# A minibinder against a four-helix bundle protein from the PVC group

An arginine lying close to several acidic side chains marks the binding site on this target, a four-helix bundle protein from the PVC group. The starting binder had 65 residues, forming two helices joined by a loop. Every structure and every effect on binding described here was computed, and none was measured.

Target sequence: MTSDTKQTGSQRPYDLVERTAQFGESVIRFAKTIPSSPVTASLIRQIVRAGTSVGANMCEANDAVSRKDFRNKMGICRKEASEVKHWLRMISTAEPTMADKARDIWQEANELNLIFAKSFHTAGRESSETDSPK

Starting binder: SEEEELRAYRAQAYALSVLYSHGRRQRDEERGEPSNAPKYSDELVAEARRIMPAFREFKRALAAR

The predicted pose of the binder on its target:
């Protein structure tokens, strides 16, 4: 069932929040179609955790109260999207018949990862001394 | 101010989302394939294109402080 929330109706859309929520939903629907086995059980748990965490952290980024907070949450979104790509590769190995569906989700995960990475970097301070390793 | 920065960062993230999706959809259509990329109106795409240089100017101004 398609969602009407993709309409371009409002300015100031929380569209990235909605987009990442829909991504999490697509991961859940995908995970439900994976044959359960001793090999796939942990992979299914991992991809659901990572895929739904993207949206949860995007909500926090959207509600951030400082640049540092926003940047931190975008960084987490980036890492979770990257992790989803990894689990899709693992699932495709474990269940080759899932490869086409995995590719569709991979495309969106990859695009979200790029979006988050650019937003993370642009929210950073160039030459900042506060990033010193300790 | 922090509020101005946060609005700028959120706007840029949204603009990236719009532009990346628009580009992927166009590439899929050029290949004659269905696209799972979100679809945005021409008006929204144009707004996203304006946000990117405005954001670069904003960051340049911040760096000058």
């Amino acid at each position: 069932m398609t969602s009407d929330t993709k309409q371009t109706g409002s300015q100031r859309p929380y569209d990235l929040v909605e987009r990442t929520a829909q991504f999490g939903e697509s991961v859940i629907r995908f995970a439900k179609t994976i044959p359960s086995s001793p090999v796939t059980a942990s992979l299914i748990r991992q991809i659901v955790r990572a895929g739904t965490s993207v949206g949860a952290n995007m909500c926090e980024a959207n509600d951030a109260v400082s640049r540092k907070d926003f940047r931190n949450k975008m960084g987490i979104c980036r890492k979770e999207a990257s992790e989803v790509k990894h689990w899709l590769r693992m699932i495709s190995t474990a269940e080759p018949t899932m490869a086409d569906k995995a590719r569709d989700i991979w495309q969106e995960a990859n695009e979200l990862n790029l979006i988050f990475a650019k937003s993370f970097h642009t929210a950073g301070r160039e030459s900042s001394e506060t990033d010193s390793p300790k | 101010s922090e509020e101005e920065e946060l609005r700028a960062y959120r706007a840029q993230a949204y603009a990236l989302s719009v532009l990346y999706s628009h580009g992927r959809r166009q590439r899929d259509e050029e290949r004659g394939e269905p696209s799972n990329a979100p679809k945005y109106s021409d008006e929204l795409v144009a707004e996203a294109r304006r946000i990117m240089p405005a954001f670069r100017e904003f960051k340049r101004a911040l760096a000058a402080r």

That arginine, the target's Arg19, met binder Ser17 and Pro38, while binder Arg24 formed salt bridges with target Glu108 and Glu111. Binder Leu6, Tyr9 and Arg10 lay against the target between Asn62 and Phe70, and both binder helices reached target Thr122. Each variant was built on the best design so far, called the current lead, and compared with it.

## The first helix and its surroundings

With proline in place of Ala8, the binder's predicted affinity rose greatly. Neither residue at this first-helix position held a steady contact with the target. Binder Leu6 gained packing against target Arg67, and binder Glu2 left target Ser66. Proline restricts the backbone and may have adjusted the start of the helix, but the contacts did not explain so large a gain. This variant became the lead.

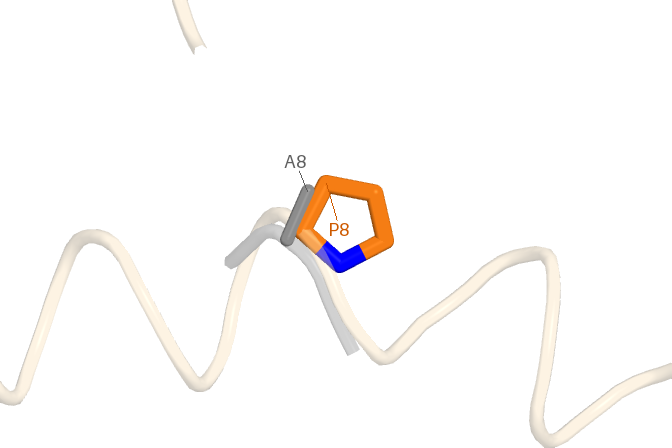
Proline in place of Ala8, with no target residue near enough to draw; close-ups show old side chains in gray, new ones in orange and target residues in blue. Each close-up shows one of several predicted models, with close polar atoms joined by dashes; the text goes by what most predictions agree on, which may be fewer bonds.

The predicted affinity of the variant with leucine in place of Arg7 came out behind the current lead. The arginine had no steady partner, whereas leucine packed against the target's Tyr14. However, binder Leu6 lost target Val65, and binder Lys59 lost its hydrogen bond to the backbone of target Thr122. The new hydrophobic contact apparently did not repay these losses, and Arg7 stayed.

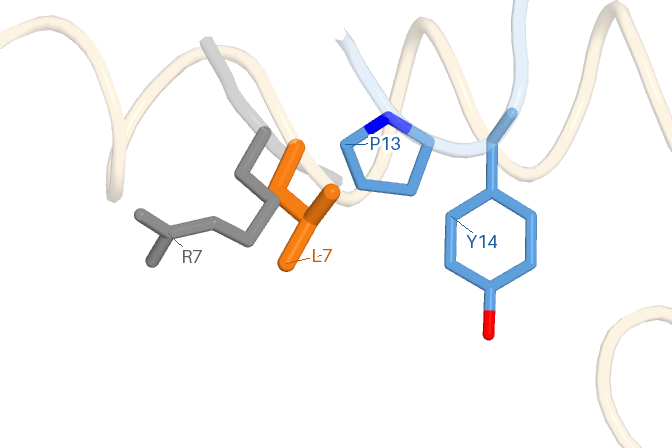
Leucine in place of Arg7, beside target Pro13 and Tyr14.

Lysine in place of Arg10, with glutamate in place of Leu44, appeared beneficial to modelled binding. The arginine had hydrogen-bonded to the backbone of target Asn62 and Ala64; lysine kept the Asn62 bond and packed against Asn62 and Phe70. On the second helix, glutamate gave up the leucine's packing on target Gln11 and only grazed target Arg12. Neither mutation could be credited separately, and both were carried forward.

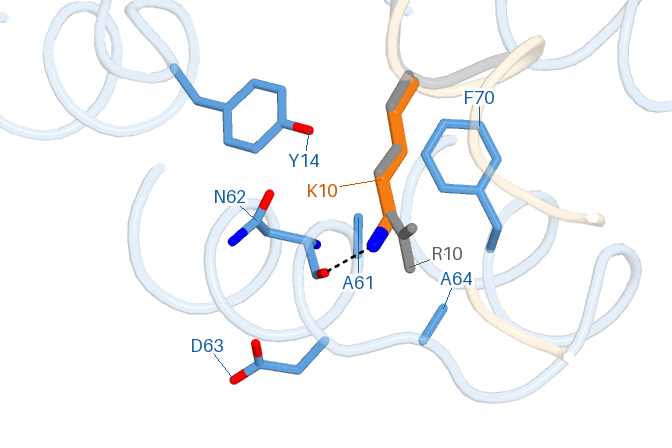
Lysine in place of Arg10, near target Asn62, Ala64 and Phe70.

A variant with arginine in place of Lys10, glutamate in place of Gln12, glycine in place of Ser21 and aspartate in place of Glu47 showed improved predicted binding. The restored arginine again bonded to the backbone of target Asn62 and Ala64. Binder Glu12 kept the glutamine's hydrogen bond to target Thr122 and added packing, while Gly21, like the serine, scarcely reached the target. Asp47 formed a salt bridge with target Arg12 that the longer glutamate had not. Any of these may have contributed, and all four entered the lead.

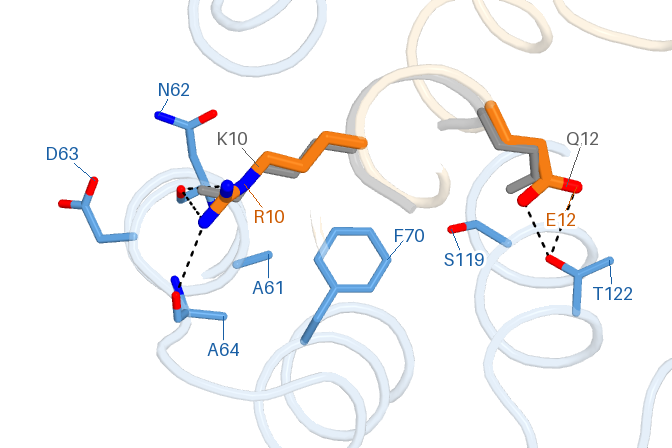
Arginine in place of Lys10 and glutamate in place of Gln12, with target Asn62, Ala64 and Thr122.

By my reading of the predictions, combining isoleucine in place of Arg10, glutamine in place of Tyr14, tyrosine in place of Glu43 and tryptophan in place of Leu62 was a loss for binding. Isoleucine packed on target Phe70 but could not supply the arginine's hydrogen bonds. Gln14 traded the tyrosine's packing on target Arg12 for hydrogen bonds to target Asp15 and Leu16, and the two new aromatic residues made little or no contact. The binder shifted and its Asp47 salt bridge broke. The set was discarded without any one mutation being identified as the cause.

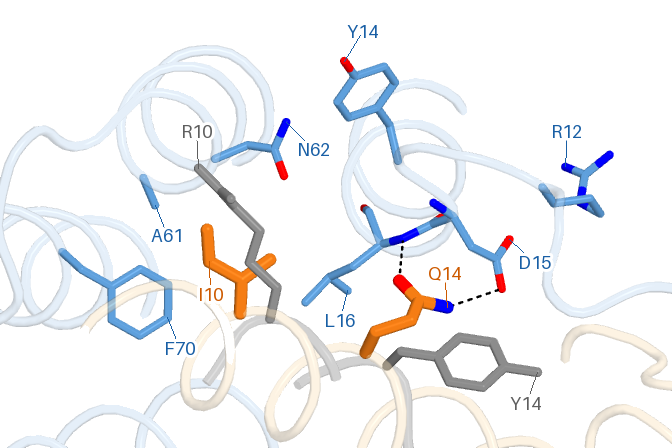
Glutamine in place of Tyr14 and isoleucine in place of Arg10, with target Arg12, Asp15, Asn62 and Phe70.

## Around the target's Thr122 and Arg12

When the second helix carried tyrosine in place of Lys59, predicted affinity fell. Tyrosine preserved the hydrogen bond to the backbone of target Thr122 and added packing on Thr122 and Arg125, although binder Tyr20 lost target Leu114. The local contacts did not explain the decline; a flexible, charged side chain may simply suit this edge better. Lys59 was retained.

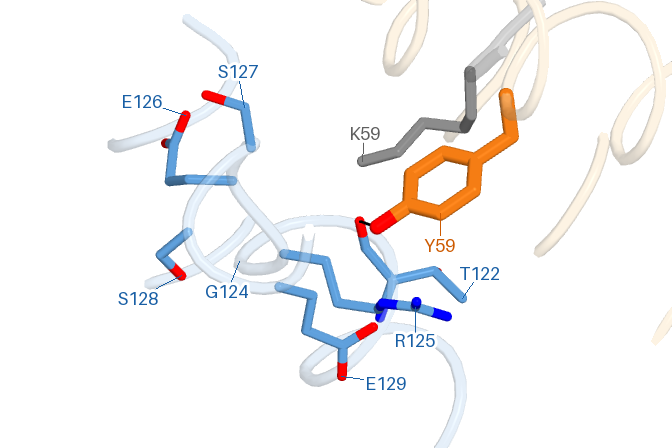
Tyrosine in place of Lys59, beside target Thr122, Arg125 and Glu126.

Set against the current lead, the variant with leucine in place of Ile51 came out far behind in computed affinity. Isoleucine had packed against target Arg12, but leucine found no steady partner, and the bond from binder Lys59 to target Thr122 also disappeared. Since these side chains differ only in branching, shape probably mattered more than hydrophobicity. The isoleucine stayed.

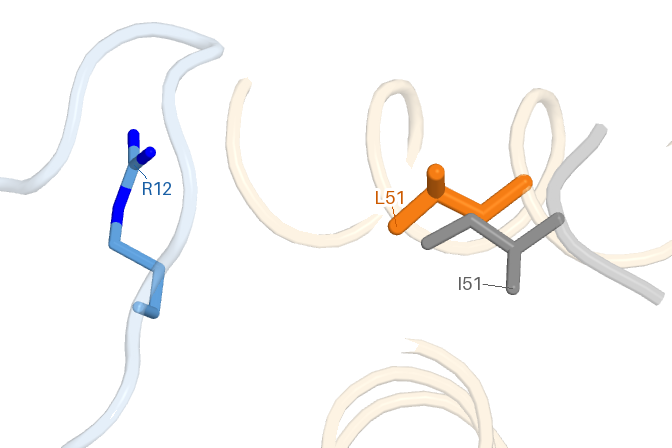
Leucine in place of Ile51, next to target Arg12.

Serine in place of Glu12, on the first helix, appeared detrimental to predicted binding. Glutamate had both hydrogen-bonded to and packed on target Thr122, which serine hardly reached. Glutamine had also made that bond, suggesting that the position needed a polar side chain of sufficient length. The lead kept Glu12.

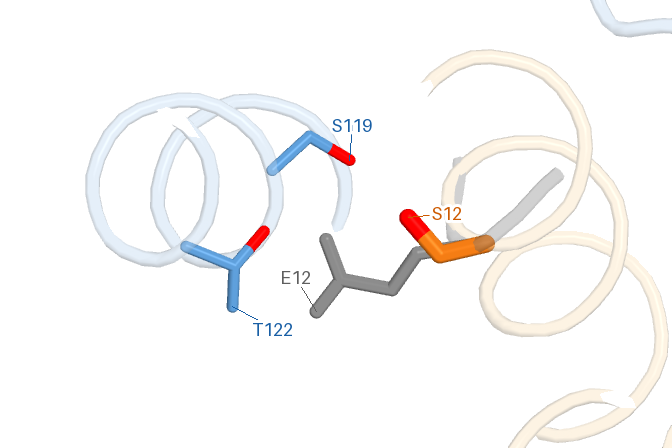
Serine in place of Glu12, near target Ser119 and Thr122.

## The centre of the site and its flanks

The variant with arginine in place of Leu16, aspartate in place of Ser17, leucine in place of Tyr20 and lysine in place of Arg56 showed greatly reduced predicted binding. No reliable bound arrangement emerged, so its contacts could not be read. In the lead, binder Leu16 packed on target Ile115, Lys118 and Ser119, and Tyr20 on target Glu111, Leu114 and Ile115. Adding charge and removing a ring plausibly spoiled this largely nonpolar patch, although no mutation was isolated. None was kept.

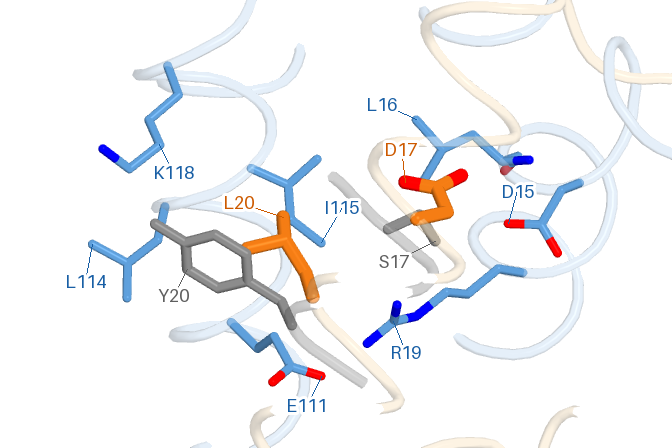
Aspartate in place of Ser17 and leucine in place of Tyr20, laid onto the lead's pose near target Asp15, Arg19, Leu114 and Ile115.

As I read the models, phenylalanine in place of Glu44, with tyrosine in place of Phe55, was a large loss for binding. Phe44 reached target Thr8, where glutamate had held no steady contact, and Tyr55 packed on target Thr122 as before. Elsewhere, binder Ser17, Tyr20 and Lys59 lost contacts with target Leu16, Leu114 and Thr122, respectively. The added bulk may have disturbed the fit, but which mutation was responsible remained unclear. Both were dropped.

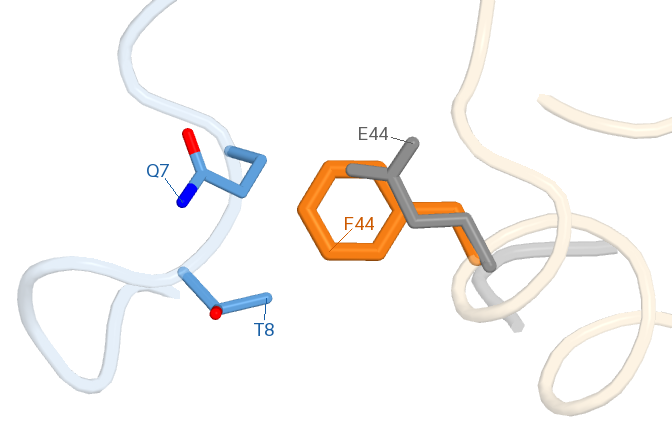
Phenylalanine in place of Glu44, beside target Gln7 and Thr8.

Once the binder carried serine in place of Arg24, its predicted affinity fell steeply. The arginine had formed salt bridges with target Glu108 and Glu111, despite lying near the like-charged target Arg19. Serine offered only a hydrogen bond to Glu111, and the binder shifted. Attraction to the glutamates seemingly outweighed any repulsion, and Arg24 remained.

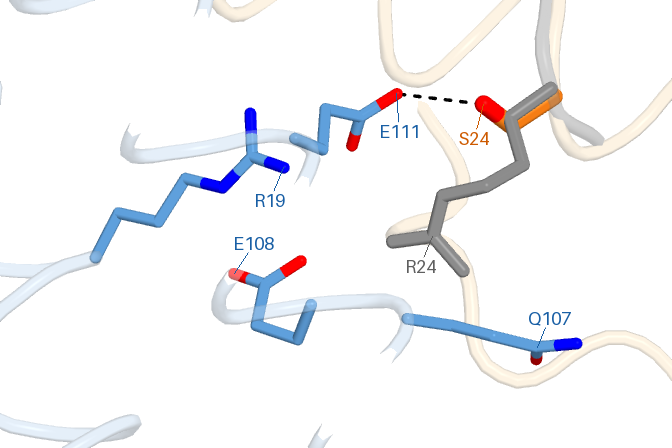
Serine in place of Arg24, with target Arg19, Glu108 and Glu111.

The modelled affinity of the variant with only aspartate in place of Ser17 came out behind the current lead. Serine had hydrogen-bonded to target Asp15 and Arg19. Aspartate gained a salt bridge with Arg19 but lost the Asp15 bond; binder Tyr40 also lost its bond to Asp15, and binder Asp47 its bridge to target Arg12. A negative charge so near Asp15 probably unsettled this network, and the mutation was not adopted.

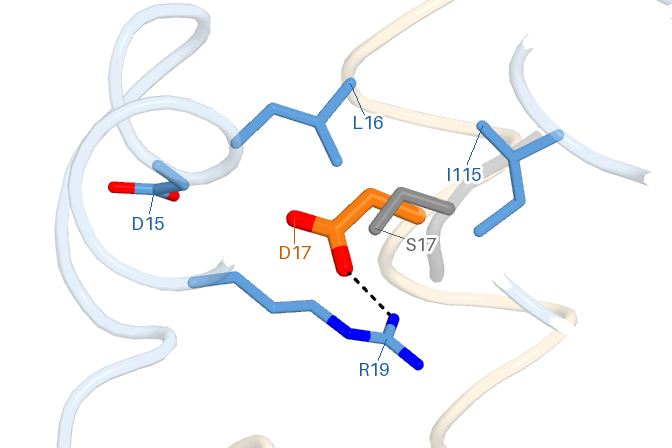
Aspartate in place of Ser17, with target Asp15, Leu16 and Arg19.

Phenylalanine in place of Ser17 appeared roughly inconsequential for predicted binding. The ring gave up the serine's side-chain hydrogen bonds but packed against target Leu16, Arg19, Leu112, Ile115 and Phe116, while binder Tyr14 lost target Arg12 and Asp15. The new nonpolar packing seemed about to balance these losses, so the lead kept serine.

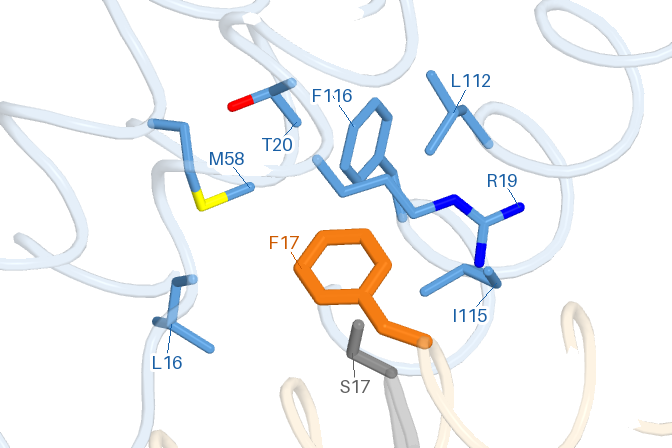
Phenylalanine in place of Ser17, among target Leu16, Arg19, Leu112, Ile115 and Phe116.

## The helix ends and the loop

The variant with isoleucine in place of Leu6, isoleucine in place of Gly21, leucine in place of Arg24 and glycine in place of Ala63 showed far weaker predicted binding. The binder adopted a different pose. Leu6 had packed on target Val65, Ser66, Arg67 and Phe70, but Ile6 lay on target Leu114. Ile21 and Leu24 moved onto target Phe70, and position 63 still touched nothing steadily. Losing the Arg24 salt bridges probably contributed, given the result with serine there. The set was rejected.

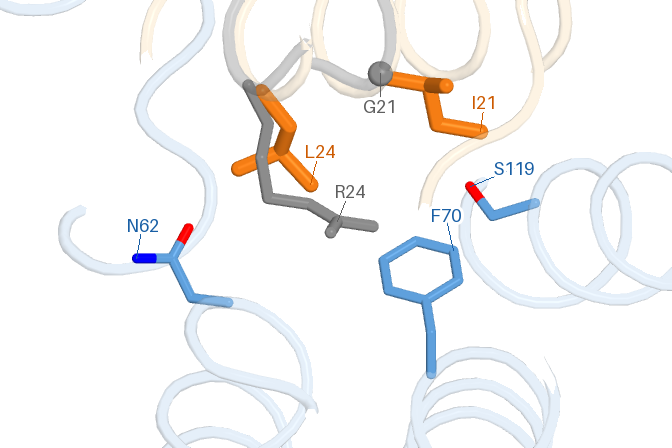
Leucine in place of Arg24 and isoleucine in place of Gly21, with the old binder laid onto the new pose near target Asn62, Phe70 and Ser119.

In my view of the computed results, methionine in place of Pro38, with asparagine in place of Lys59, was a heavy loss for binding. Methionine still packed on target Arg19 from the loop, but the short asparagine lost the bond to target Thr122, and the binder shifted. Lost reach or a looser loop could have been responsible, and neither mutation was kept.

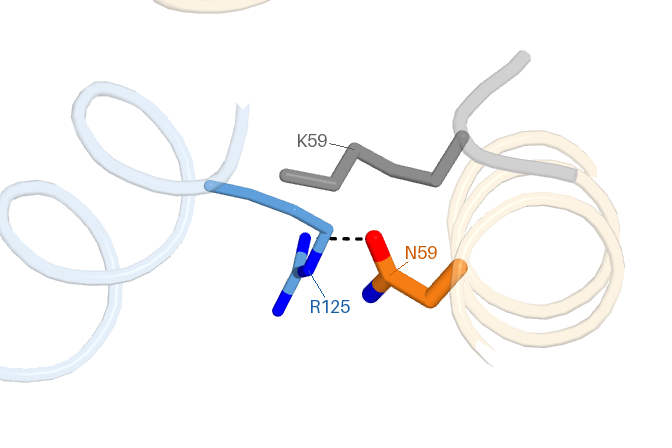
Asparagine in place of Lys59, with the old binder laid onto the new pose near target Arg125.

With valine in place of Leu6, lysine in place of Leu16, proline in place of Arg24 and glutamine in place of Arg60, predicted affinity dropped sharply. The model could not place this binder with confidence. Arg60 had held no steady contact, but the other mutations shortened one nonpolar contact residue, charged another and removed the partner of the target's glutamates. Proline may also have disrupted the helix. These effects could not be separated, and the lead stood.

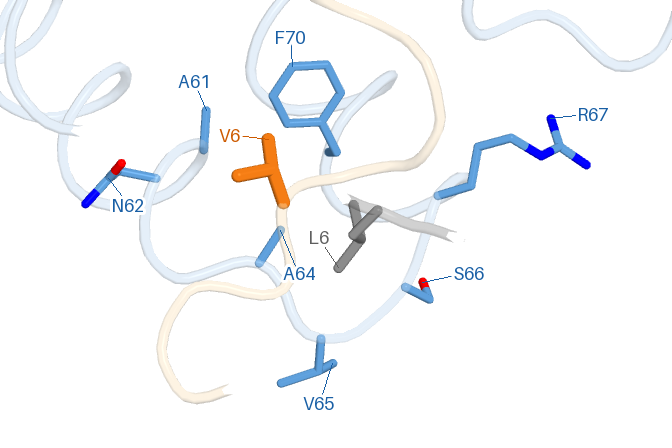
Valine in place of Leu6, laid onto the lead's pose near target Val65, Ser66, Arg67 and Phe70.

The predicted affinity of the variant with isoleucine in place of Arg65 came out far behind the current lead. This terminal arginine had only brushed target Lys134, and isoleucine made no steady contact. Nevertheless, the binder shifted and its Lys59 lost the bond to target Thr122. The residue's own contacts did not account for the effect, and Arg65 was retained.

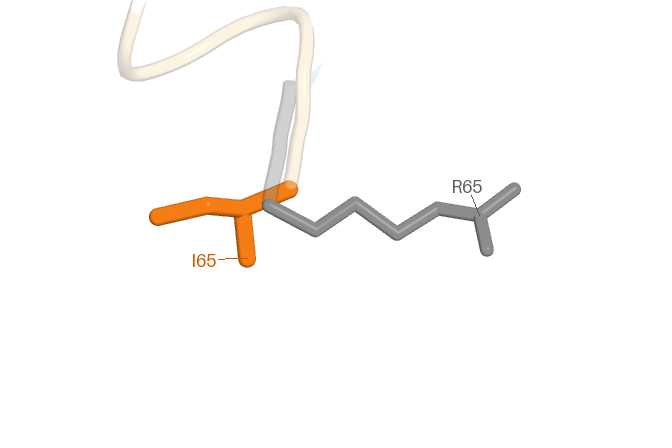
Isoleucine in place of Arg65, with the old binder laid onto the new pose and no target residue near enough to draw.

## The interface as a whole

The best design differed from the start by Pro8, Glu12, Gly21, Glu44 and Asp47. It had a confidently modelled interface and was predicted to bind far better than the starting binder.

Final binder: SEEEELRPYRAEAYALSVLYGHGRRQRDEERGEPSNAPKYSDEEVADARRIMPAFREFKRALAAR

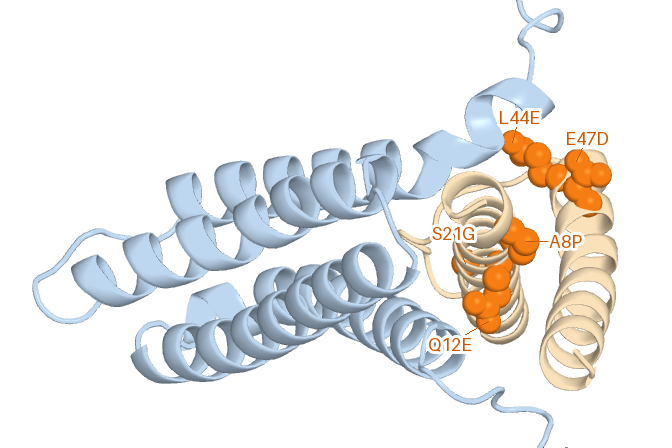
The final complex, with the target pale blue, the binder pale orange and the side chains that differ from the start as orange spheres.

The predictions favored a long, positive binder Arg24 facing target Glu108 and Glu111, a branched Ile51 against target Arg12, and a long polar Glu12 at target Thr122, joined there by Lys59. Binder position 17 accepted serine or phenylalanine about equally. Proline was favored at position 8, although it made no steady contact.

Support for other binder positions came only from combined mutations or persistent contacts. It pointed to nonpolar or aromatic Leu6 and Tyr9 near target Phe70, Leu16 and Tyr20 over target Ile115, and Phe55 on target Thr122, with a basic residue at position 10 bonding to the target backbone and an acidic Asp47 beside target Arg12.

The predictions argued against shortening binder residues 12 or 24, changing the branching at 51, placing a negative charge at 17, or putting leucine at 7, tyrosine at 59 or isoleucine at 65. Designs with a charge at 16 also fared badly, though always alongside other mutations. Overall, the predictions favored preserving the existing polar network over adding hydrophobic contacts at its edges.